# Designing a minibinder for an ascorbate-specific EIIA protein

The target was the ascorbate-specific PTS system EIIA component from Bacillota.

Target sequence: MVKIKNISIKEIVQPDVIELNVSVANRDEAIYKAGYLLLKKGIVEEGYIEAMLKACNELGPYIVLVPGIAIPHARPEAGAKGLGISIITLKEPIPFGNEENDPVHTVIALASDNNNNHLGLLTSLSNFLMDHEKVNKMRAAKTTDEVMALLTEND

Starting binder: MSEEKKEEINLILQFLRQKFSELSEKERKELKELLRKVLKDVENGTFTYRRAEKIVDAGNYTLKVKRLYWAAIFFAKIYGKEVLREFLKQ

This is the structural model for those sequences.
């Protein structure tokens, strides 16, 4: 039986995977910029970013939209070398093509080197994302350290 | 459904059932009733996150119940409503 680890956001996120007030022309650019933060850290290979873009374009199961937030991801075999997330906030919210959840103001790319690790991470992330006060503060944040503080609060 | 998707759903159910077992008997009953309401909305095509918020906010639930409620909904949105259907069969 595979045990699912309970990994908190604070154990895997650093300020260098957070970028605020990013200007993008479209959905693909937003996903690319979020994925690039993971590539730069060595958490993913280029093929993983391409897989996230392909999943978004082909309506794959690895992109999640909740109100205002997209969580692109791909299978580990596409090039995930470790567990990580990146966070970008958009200067201008943009459509991702989901009537309920558009426009998107925040893109969170997710990488896991196996399916077990990302389930625990997604659980922690879901609780953060459904806390509207924290999300509003993240959208208003001027520094990546402010976002880190929000992600690491214990409630 | 593919063998890979079946494995993903089984792992998700194992995780949810582990967390569910940590709840009190009262909390377990509350969570199941909450998720049944959500599943009904999903199957009827009336699900929204605002409606799911109204469902959980209508009562005074513990943090453990609320956290697992949202995690289950999140997994269902990613992996399909079978997550909720199978979870509620236990």
């Amino acid at each position: 039986m595979v045990k699912i680890k309970n990994i908190s956001i604070k154990e895997i996120v650093q300020p260098d995977v957070i970028e605020l007030n990013v200007s993008v022309a479209n959905r693909d650019e937003a996903i690319y910029k979020a994925g690039y933060l993971l590539l730069k850290k060595g958490i993913v290979e280029e093929g993983y970013i391409e897989a996230m873009l392909k999943a978004c374009n082909e309506l794959g199961p690895y992109i999640v939209l909740v109100p205002g937030i997209a969580i692109p991801h791909a299978r580990p075999e596409a090039g995930a070398k470790g567990l990580g997330i990146s966070i970008i906030t958009l200067k201008e919210p943009i459509p991702f093509g989901n009537e309920e959840n558009d426009p998107v103001h925040t893109v969170i790319a997710l990488a896991s080197d196996n399916n077990n690790n990302h389930l625990g991470l997604l659980t922690s992330l879901s609780n953060f994302l459904m806390d509207h006060e924290k999300v509003n503060k993240m959208r208003a944040a001027k520094t990546t350290d402010e976002v880190m503080a929000l992600l690491t609060e214990n409630d | 459904m593919s063998e890979e998707k079946k494995e993903e759903i089984n792992l998700i159910l194992q995780f949810l059932r582990q967390k569910f077992s940590e709840l009190s008997e009262k909390e377990r009953k509350e969570l199941k009733e909450l998720l049944r309401k959500v599943l009904k909305d999903v199957e009827n095509g009336t699900f929204t996150y605002r409606r799911a918020e109204k469902i959980v906010d209508a009562g005074n639930y513990t943090l453990k119940v609320k956290r697992l409620y949202w995690a289950a909904i999140f997994f269902a949105k990613i992996y399909g409503k079978e997550v909720l259907r199978e979870f509620l069969k236990q």

All structures and outcomes described here were predicted by computer, and none was measured experimentally.

## Round 1: F15L and R67K

The binder mutations F15L and R67K ranked far below the starting design. F15 had rested against the target's I4 and T123, and R67 against its N127. Both replacements shortened the side chain and may have loosened those contacts, but the variant could not be placed reliably on the target.

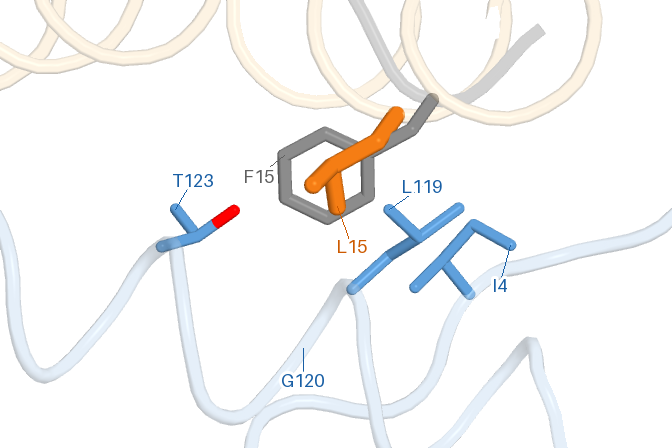
F15L is shown near target I4, L119, G120 and T123, with the old side chain in gray, the new one in orange and target residues in blue. In every panel, a dashed line is a polar contact in that particular model; only those that persist from model to model count as bonds in the text.

## Round 2: E4F and A71K

Together, E4F and A71K were predicted to destabilize the complex. In binder helix 1, E4 had only grazed target R75, while A71 in helix 4 sat against target T123. A long, charged lysine might fit poorly where a methyl group had sufficed, although the variant's binding mode was too uncertain to tell.

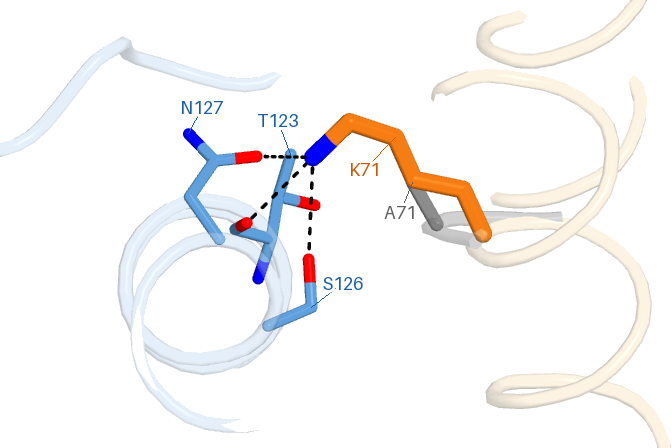
A71K is shown with target T123, S126 and N127.

## Round 3: W70I and I78K

With W70I and I78K, predicted affinity fell. These helix 4 positions had covered hydrophobic target residues: W70 lay on M130, and I78 on V64 and L122. No dependable arrangement emerged, but losing a broad ring and bringing a charge to a nonpolar patch were both plausible costs.

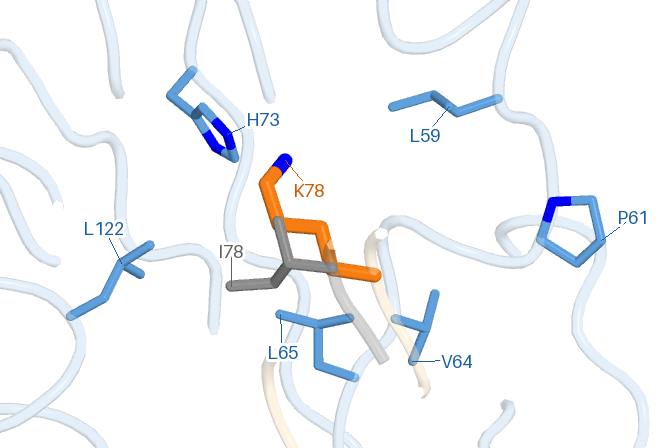
I78K is shown with target L59, P61, V64, L65, H73 and L122.

## Round 4: F47Y and F74Y

The pairing of F47Y with F74Y was predicted to be severely damaging. F47, in a binder loop, had hardly reached target E100, whereas F74 nestled among target V66, I71, S126 and L129. A hydroxyl could be costly to bury in that mostly nonpolar pocket, though the variant gave no trustworthy complex to inspect.

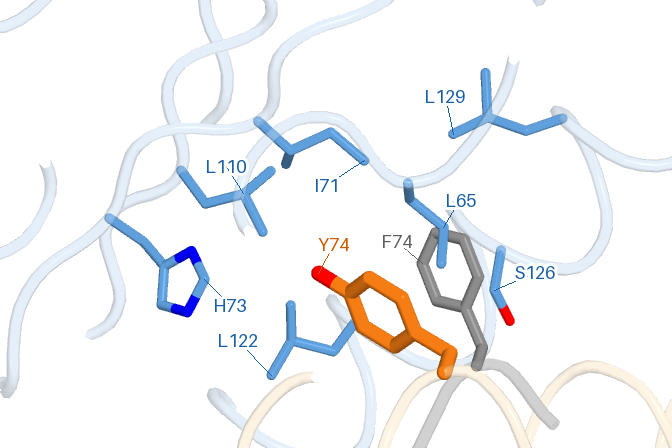
F74Y is shown with target L65, I71, H73, L110, L122, S126 and L129.

## Round 5: L11F and F75Y

A variant carrying L11F and F75Y ranked lower, so the starting design remained the current lead. L11 had brushed target V2, I4, N116 and L119, and F75 had leaned on target L119 and L122. Both side chains grew, but with the variant's placement unresolved, neither could be singled out.

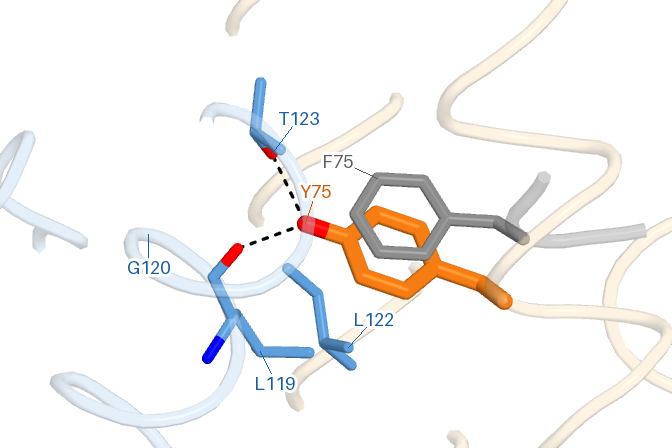
F75Y is shown with target L119, G120, L122 and T123.

## Round 6: I12A and E53R

I12A with E53R ranked higher and became the current lead. Alanine gave up most of I12's contact with target L119. In helix 3, R53 kept the glutamate's hydrogen bond and packing with target H132, and also reached M130, touching it and hydrogen-bonding to its backbone. Arginine's length may have helped, although neither mutation was tested alone.

Elsewhere, binder E4 settled against target R75, and binder K19 formed a hydrogen bond to target N6.

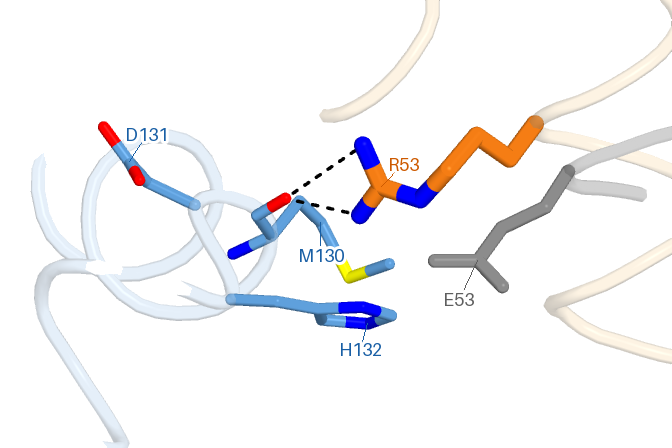
E53R is shown with target M130, D131 and H132.

## Round 7: E8I and F15N

Predicted affinity dropped sharply with E8I and F15N in helix 1. Isoleucine traded E8's salt bridge with target R75 for contact with N115. F15 had spanned target I4, L119, G120 and T123, but the smaller, polar asparagine met only I4. Binder R53 and A71 also lost packing against target M130 and T123, respectively. The lost charge pair and the lost aromatic surface could both have mattered.

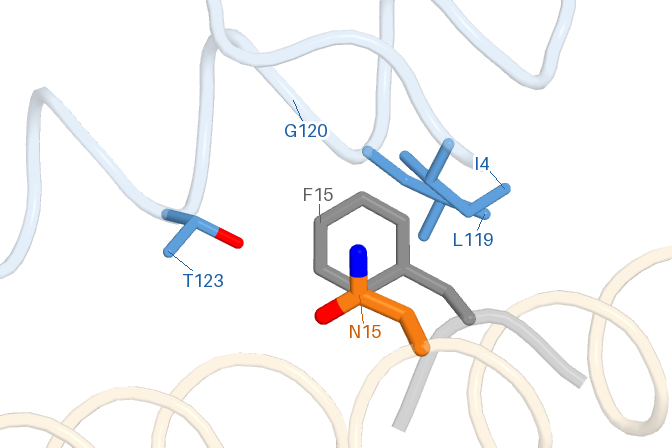
F15N is shown with target I4, L119, G120 and T123.

## Round 8: R67K and F75Y

Combining R67K and F75Y gave a design that ranked below the current lead. K67 still lay against target N127. Y75 kept the contacts with target L119 and L122 and added hydrogen bonds to T123 and the L119 backbone. Binder F15 slipped off target L119 and G120, while binder Q14 and F74 gained contact with target M1 and I71, respectively. These mixed changes did not clearly explain the decline.

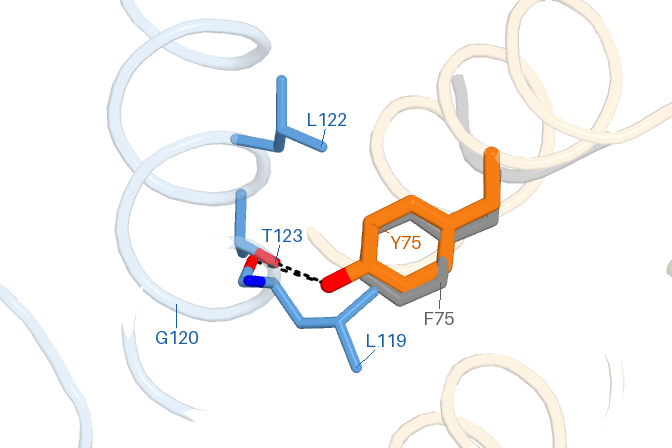
F75Y is shown with target L119, G120, L122 and T123.

## Round 9: A71N and F75Y

A71N and F75Y were predicted to stabilize the complex, and both joined the current lead. Where alanine had touched target T123, N71 hydrogen-bonded to S126 and N127. Y75 bonded to T123 while its ring stayed on L119 and L122. Binder F74 gained contact with target L65 and L122, though some contacts elsewhere disappeared, including binder K19's bond to target N6.

The new polar groups appeared to complement the polar side chains of this target helix. F75Y had also been in two lower-ranking variants, so its value could not be separated from the mutation accompanying it.

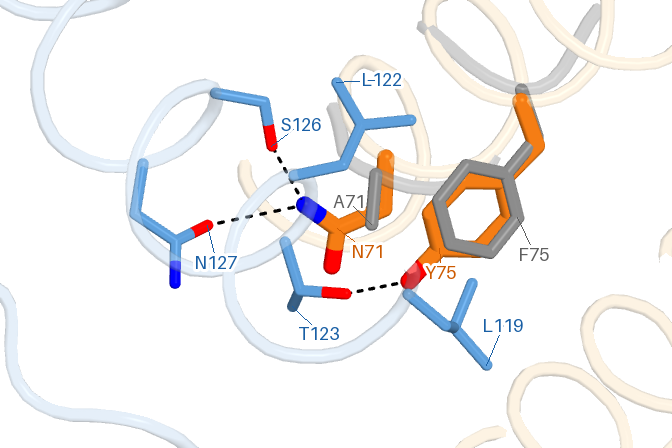
F75Y and A71N are shown with target L119, L122, T123, S126 and N127.

## Round 10: F74G and Y79R

F74G plus Y79R ranked far lower. F74 had filled the space among target L65, V66, L122, S126 and L129, while Y79 had hydrogen-bonded to H118 and lain across H118, L119 and L122. The variant's docking was uncertain, but glycine would be expected to empty the pocket and weaken helix 4, and arginine would put a charge beside leucines.

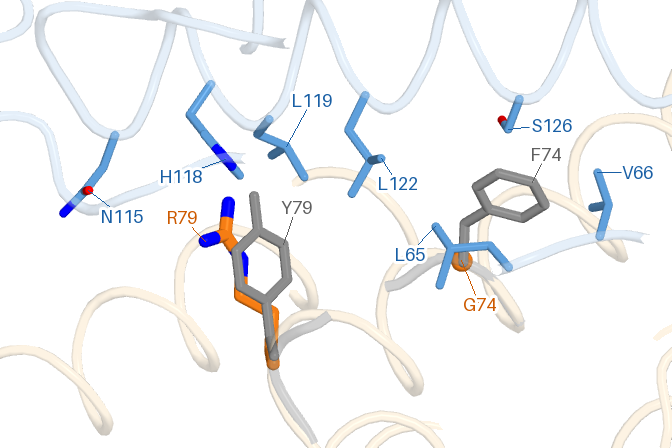
F74G and Y79R are shown on the earlier design's pose, with target L65, V66, N115, H118, L119, L122 and S126.

## Round 11: R53H and Y75H

Introducing R53H and Y75H was predicted to destabilize the complex greatly. R53 had engaged target H132, and Y75 had combined contact with target L119 and L122 with a bond to T123. Histidine offered less reach than arginine and less nonpolar surface than tyrosine, but no convincing complex was available to show which mattered.

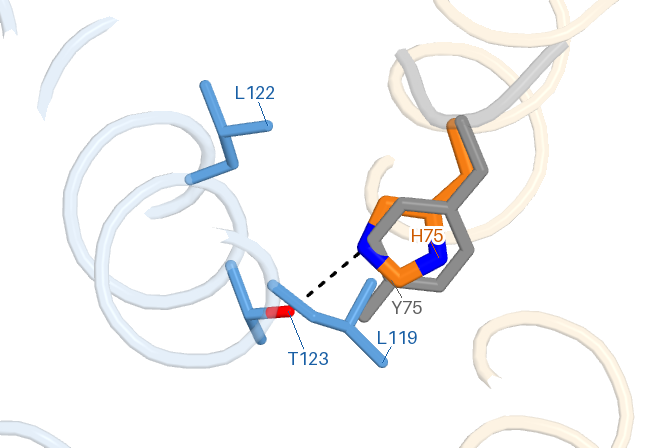
Y75H is shown with target L119, L122 and T123.

## Round 12: E7W and F74M

E7W together with F74M brought a steep fall in predicted affinity. W7 made fuller contact with target N115 than E7 had. M74 still met target L65, L122 and S126 but missed V66 and L129, and binder R53 lost its hold on target H132. A flexible methionine seemed to fill the pocket less completely than a flat ring, suggesting that hydrophobicity alone was insufficient.

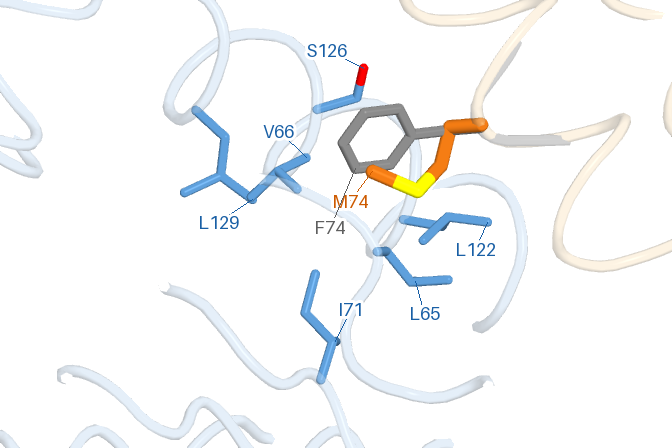
F74M is shown with target L65, V66, I71, L122, S126 and L129.

## Round 13: R50N and Y75H

The mutations R50N and Y75H were predicted to be damaging. In helix 3, R50 had formed a salt bridge with target E100 and a hydrogen bond to its backbone, while the short, neutral N50 made no lasting contact. H75 preserved tyrosine's interactions with target L119, L122 and T123. The lost charge pair was therefore a plausible cause, although binder L11 also left target N116 and binder F74 left target L122.

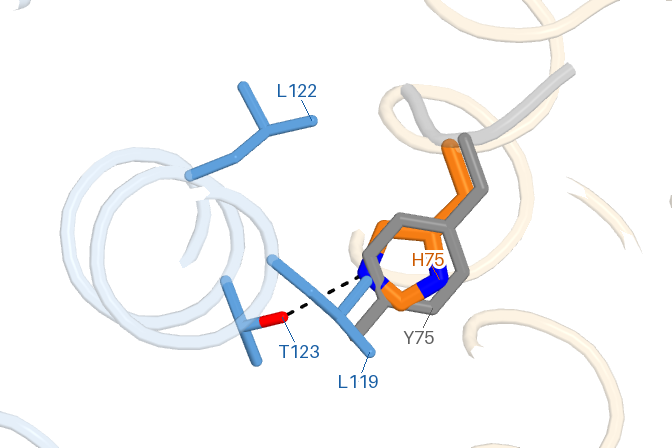
Y75H is shown with target L119, L122 and T123.

## Round 14: R53N and N71T

R53N with N71T ranked well below the current lead. N53 scarcely reached target H132, and T71 only skimmed target T123, S126 and N127, so both positions lost their hydrogen bonds. Binder Y79's bond to target H118 went too. The replacements were still polar, but apparently too short or unsuitably shaped to meet their partners.

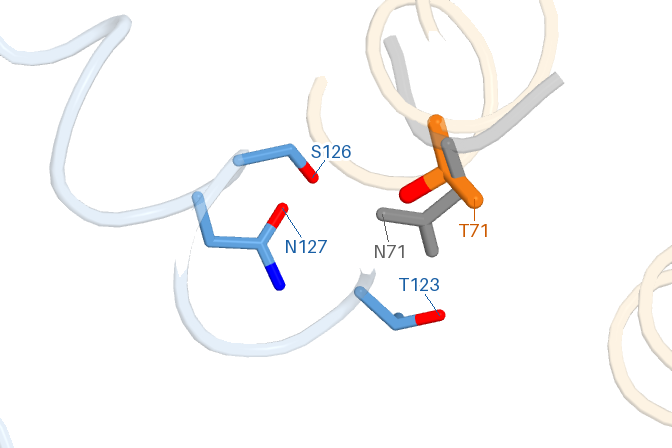
N71T is shown with target T123, S126 and N127.

## Round 15: Y49V and Y79I

Predicted affinity fell a long way with Y49V and Y79I. In helix 3, Y49 had covered target V66 and P67 and hydrogen-bonded to H132, whereas valine touched only L65. I79 kept target L122 but lost H118 and L119. Binder E4 and E8 gained interactions around target N115 and H118, evidently without making up the difference. Each tyrosine had supplied both a ring and a hydroxyl, which the branched aliphatic replacements lacked.

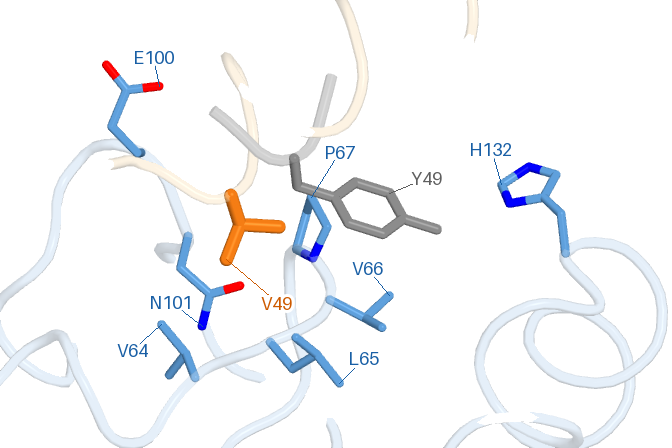
Y49V is shown with target V64, L65, V66, P67, E100, N101 and H132.

## Round 16: L11T and F74Q

L11T and F74Q were predicted to be strongly destabilizing. L11 had contacted target I4, N115, N116 and L119, but threonine retained only L119. Of F74's pocket partners, glutamine kept only target L122, and binder Y49 shifted from target V66 and P67 to V64 and E100. The polar substitutions probably left too much hydrophobic surface uncovered.

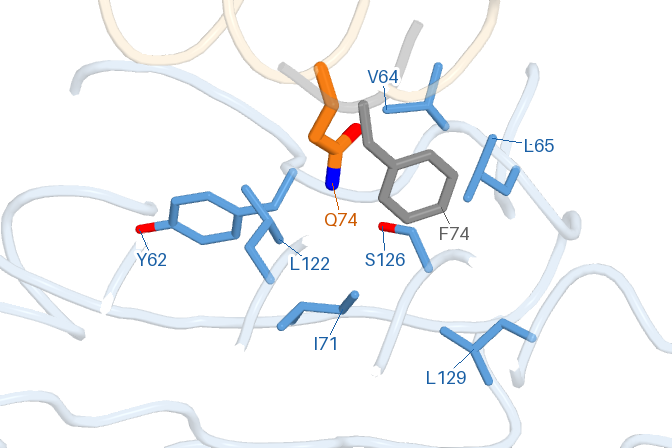
F74Q is shown with target Y62, V64, L65, I71, L122, S126 and L129.

## Round 17: F47Y and V56S

F47Y with V56S was predicted to be advantageous, and both were carried forward. Neither loop position 47 nor helix 3 position 56 made sustained contact with the target, before or after. Binder I78 gained contact with target H73, but the contacts offered little explanation, and any effect was presumably indirect. The result also pointed to F74Y as the likelier problem in round 4, although the backgrounds differed.

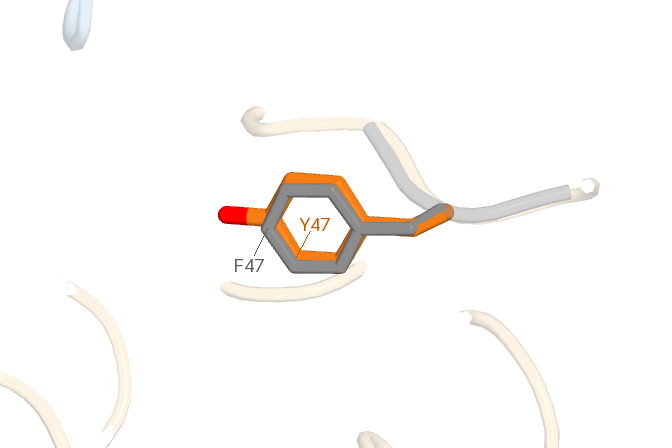
F47Y is shown, with no target residue close enough to be drawn.

## The final design

The best design overall came from round 17 and carried I12A, F47Y, E53R, V56S, A71N and F75Y. It ranked far higher than the start, and its interface was predicted with confidence.

Final binder: MSEEKKEEINLALQFLRQKFSELSEKERKELKELLRKVLKDVENGTYTYRRARKISDAGNYTLKVKRLYWNAIFYAKIYGKEVLREFLKQ

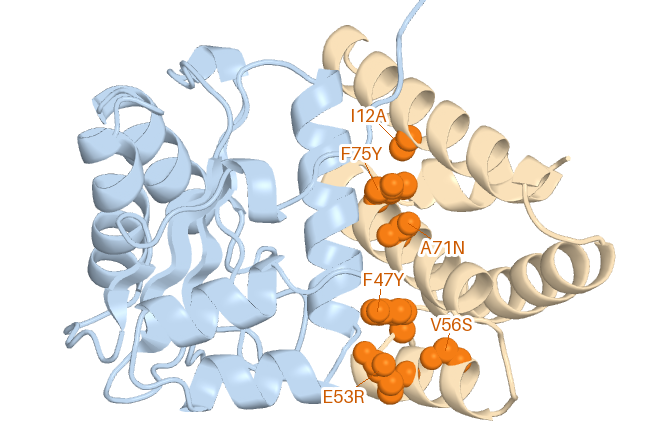
The whole final complex is shown with the target in pale blue, the binder in pale orange and side chains that differ from the start as orange spheres.

## What this target wants from a binder

Because mutations always came in pairs, these preferences are inferences. The predictions favored a hydrophobic core on binder helix 4, centered on F74 among target L65, V66, L122, S126 and L129. Nearby, W70 covered target M130, and I78 met target L65, H73 and L122.

Around that core, the favored side chains offered well-placed hydrogen bonds: binder N71 to target S126 and N127, Y75 to T123, and Y79 to H118, with both tyrosines also covering target leucines. On helix 3, the predictions favored a tyrosine at 49, over target V66 and P67, and long arginines at 50 and 53, near target E100 and H132. On helix 1, they favored an acidic E8 opposite target R75, with nonpolar L11 and F15 against the target's N-terminal residues.

The predictions argued against replacing F74, since variants with tyrosine, glycine, methionine or glutamine there all ranked far lower. They also disfavored lysine at 71 or 78, shortening the helix 3 arginines, and exchanging interface aromatics for smaller side chains.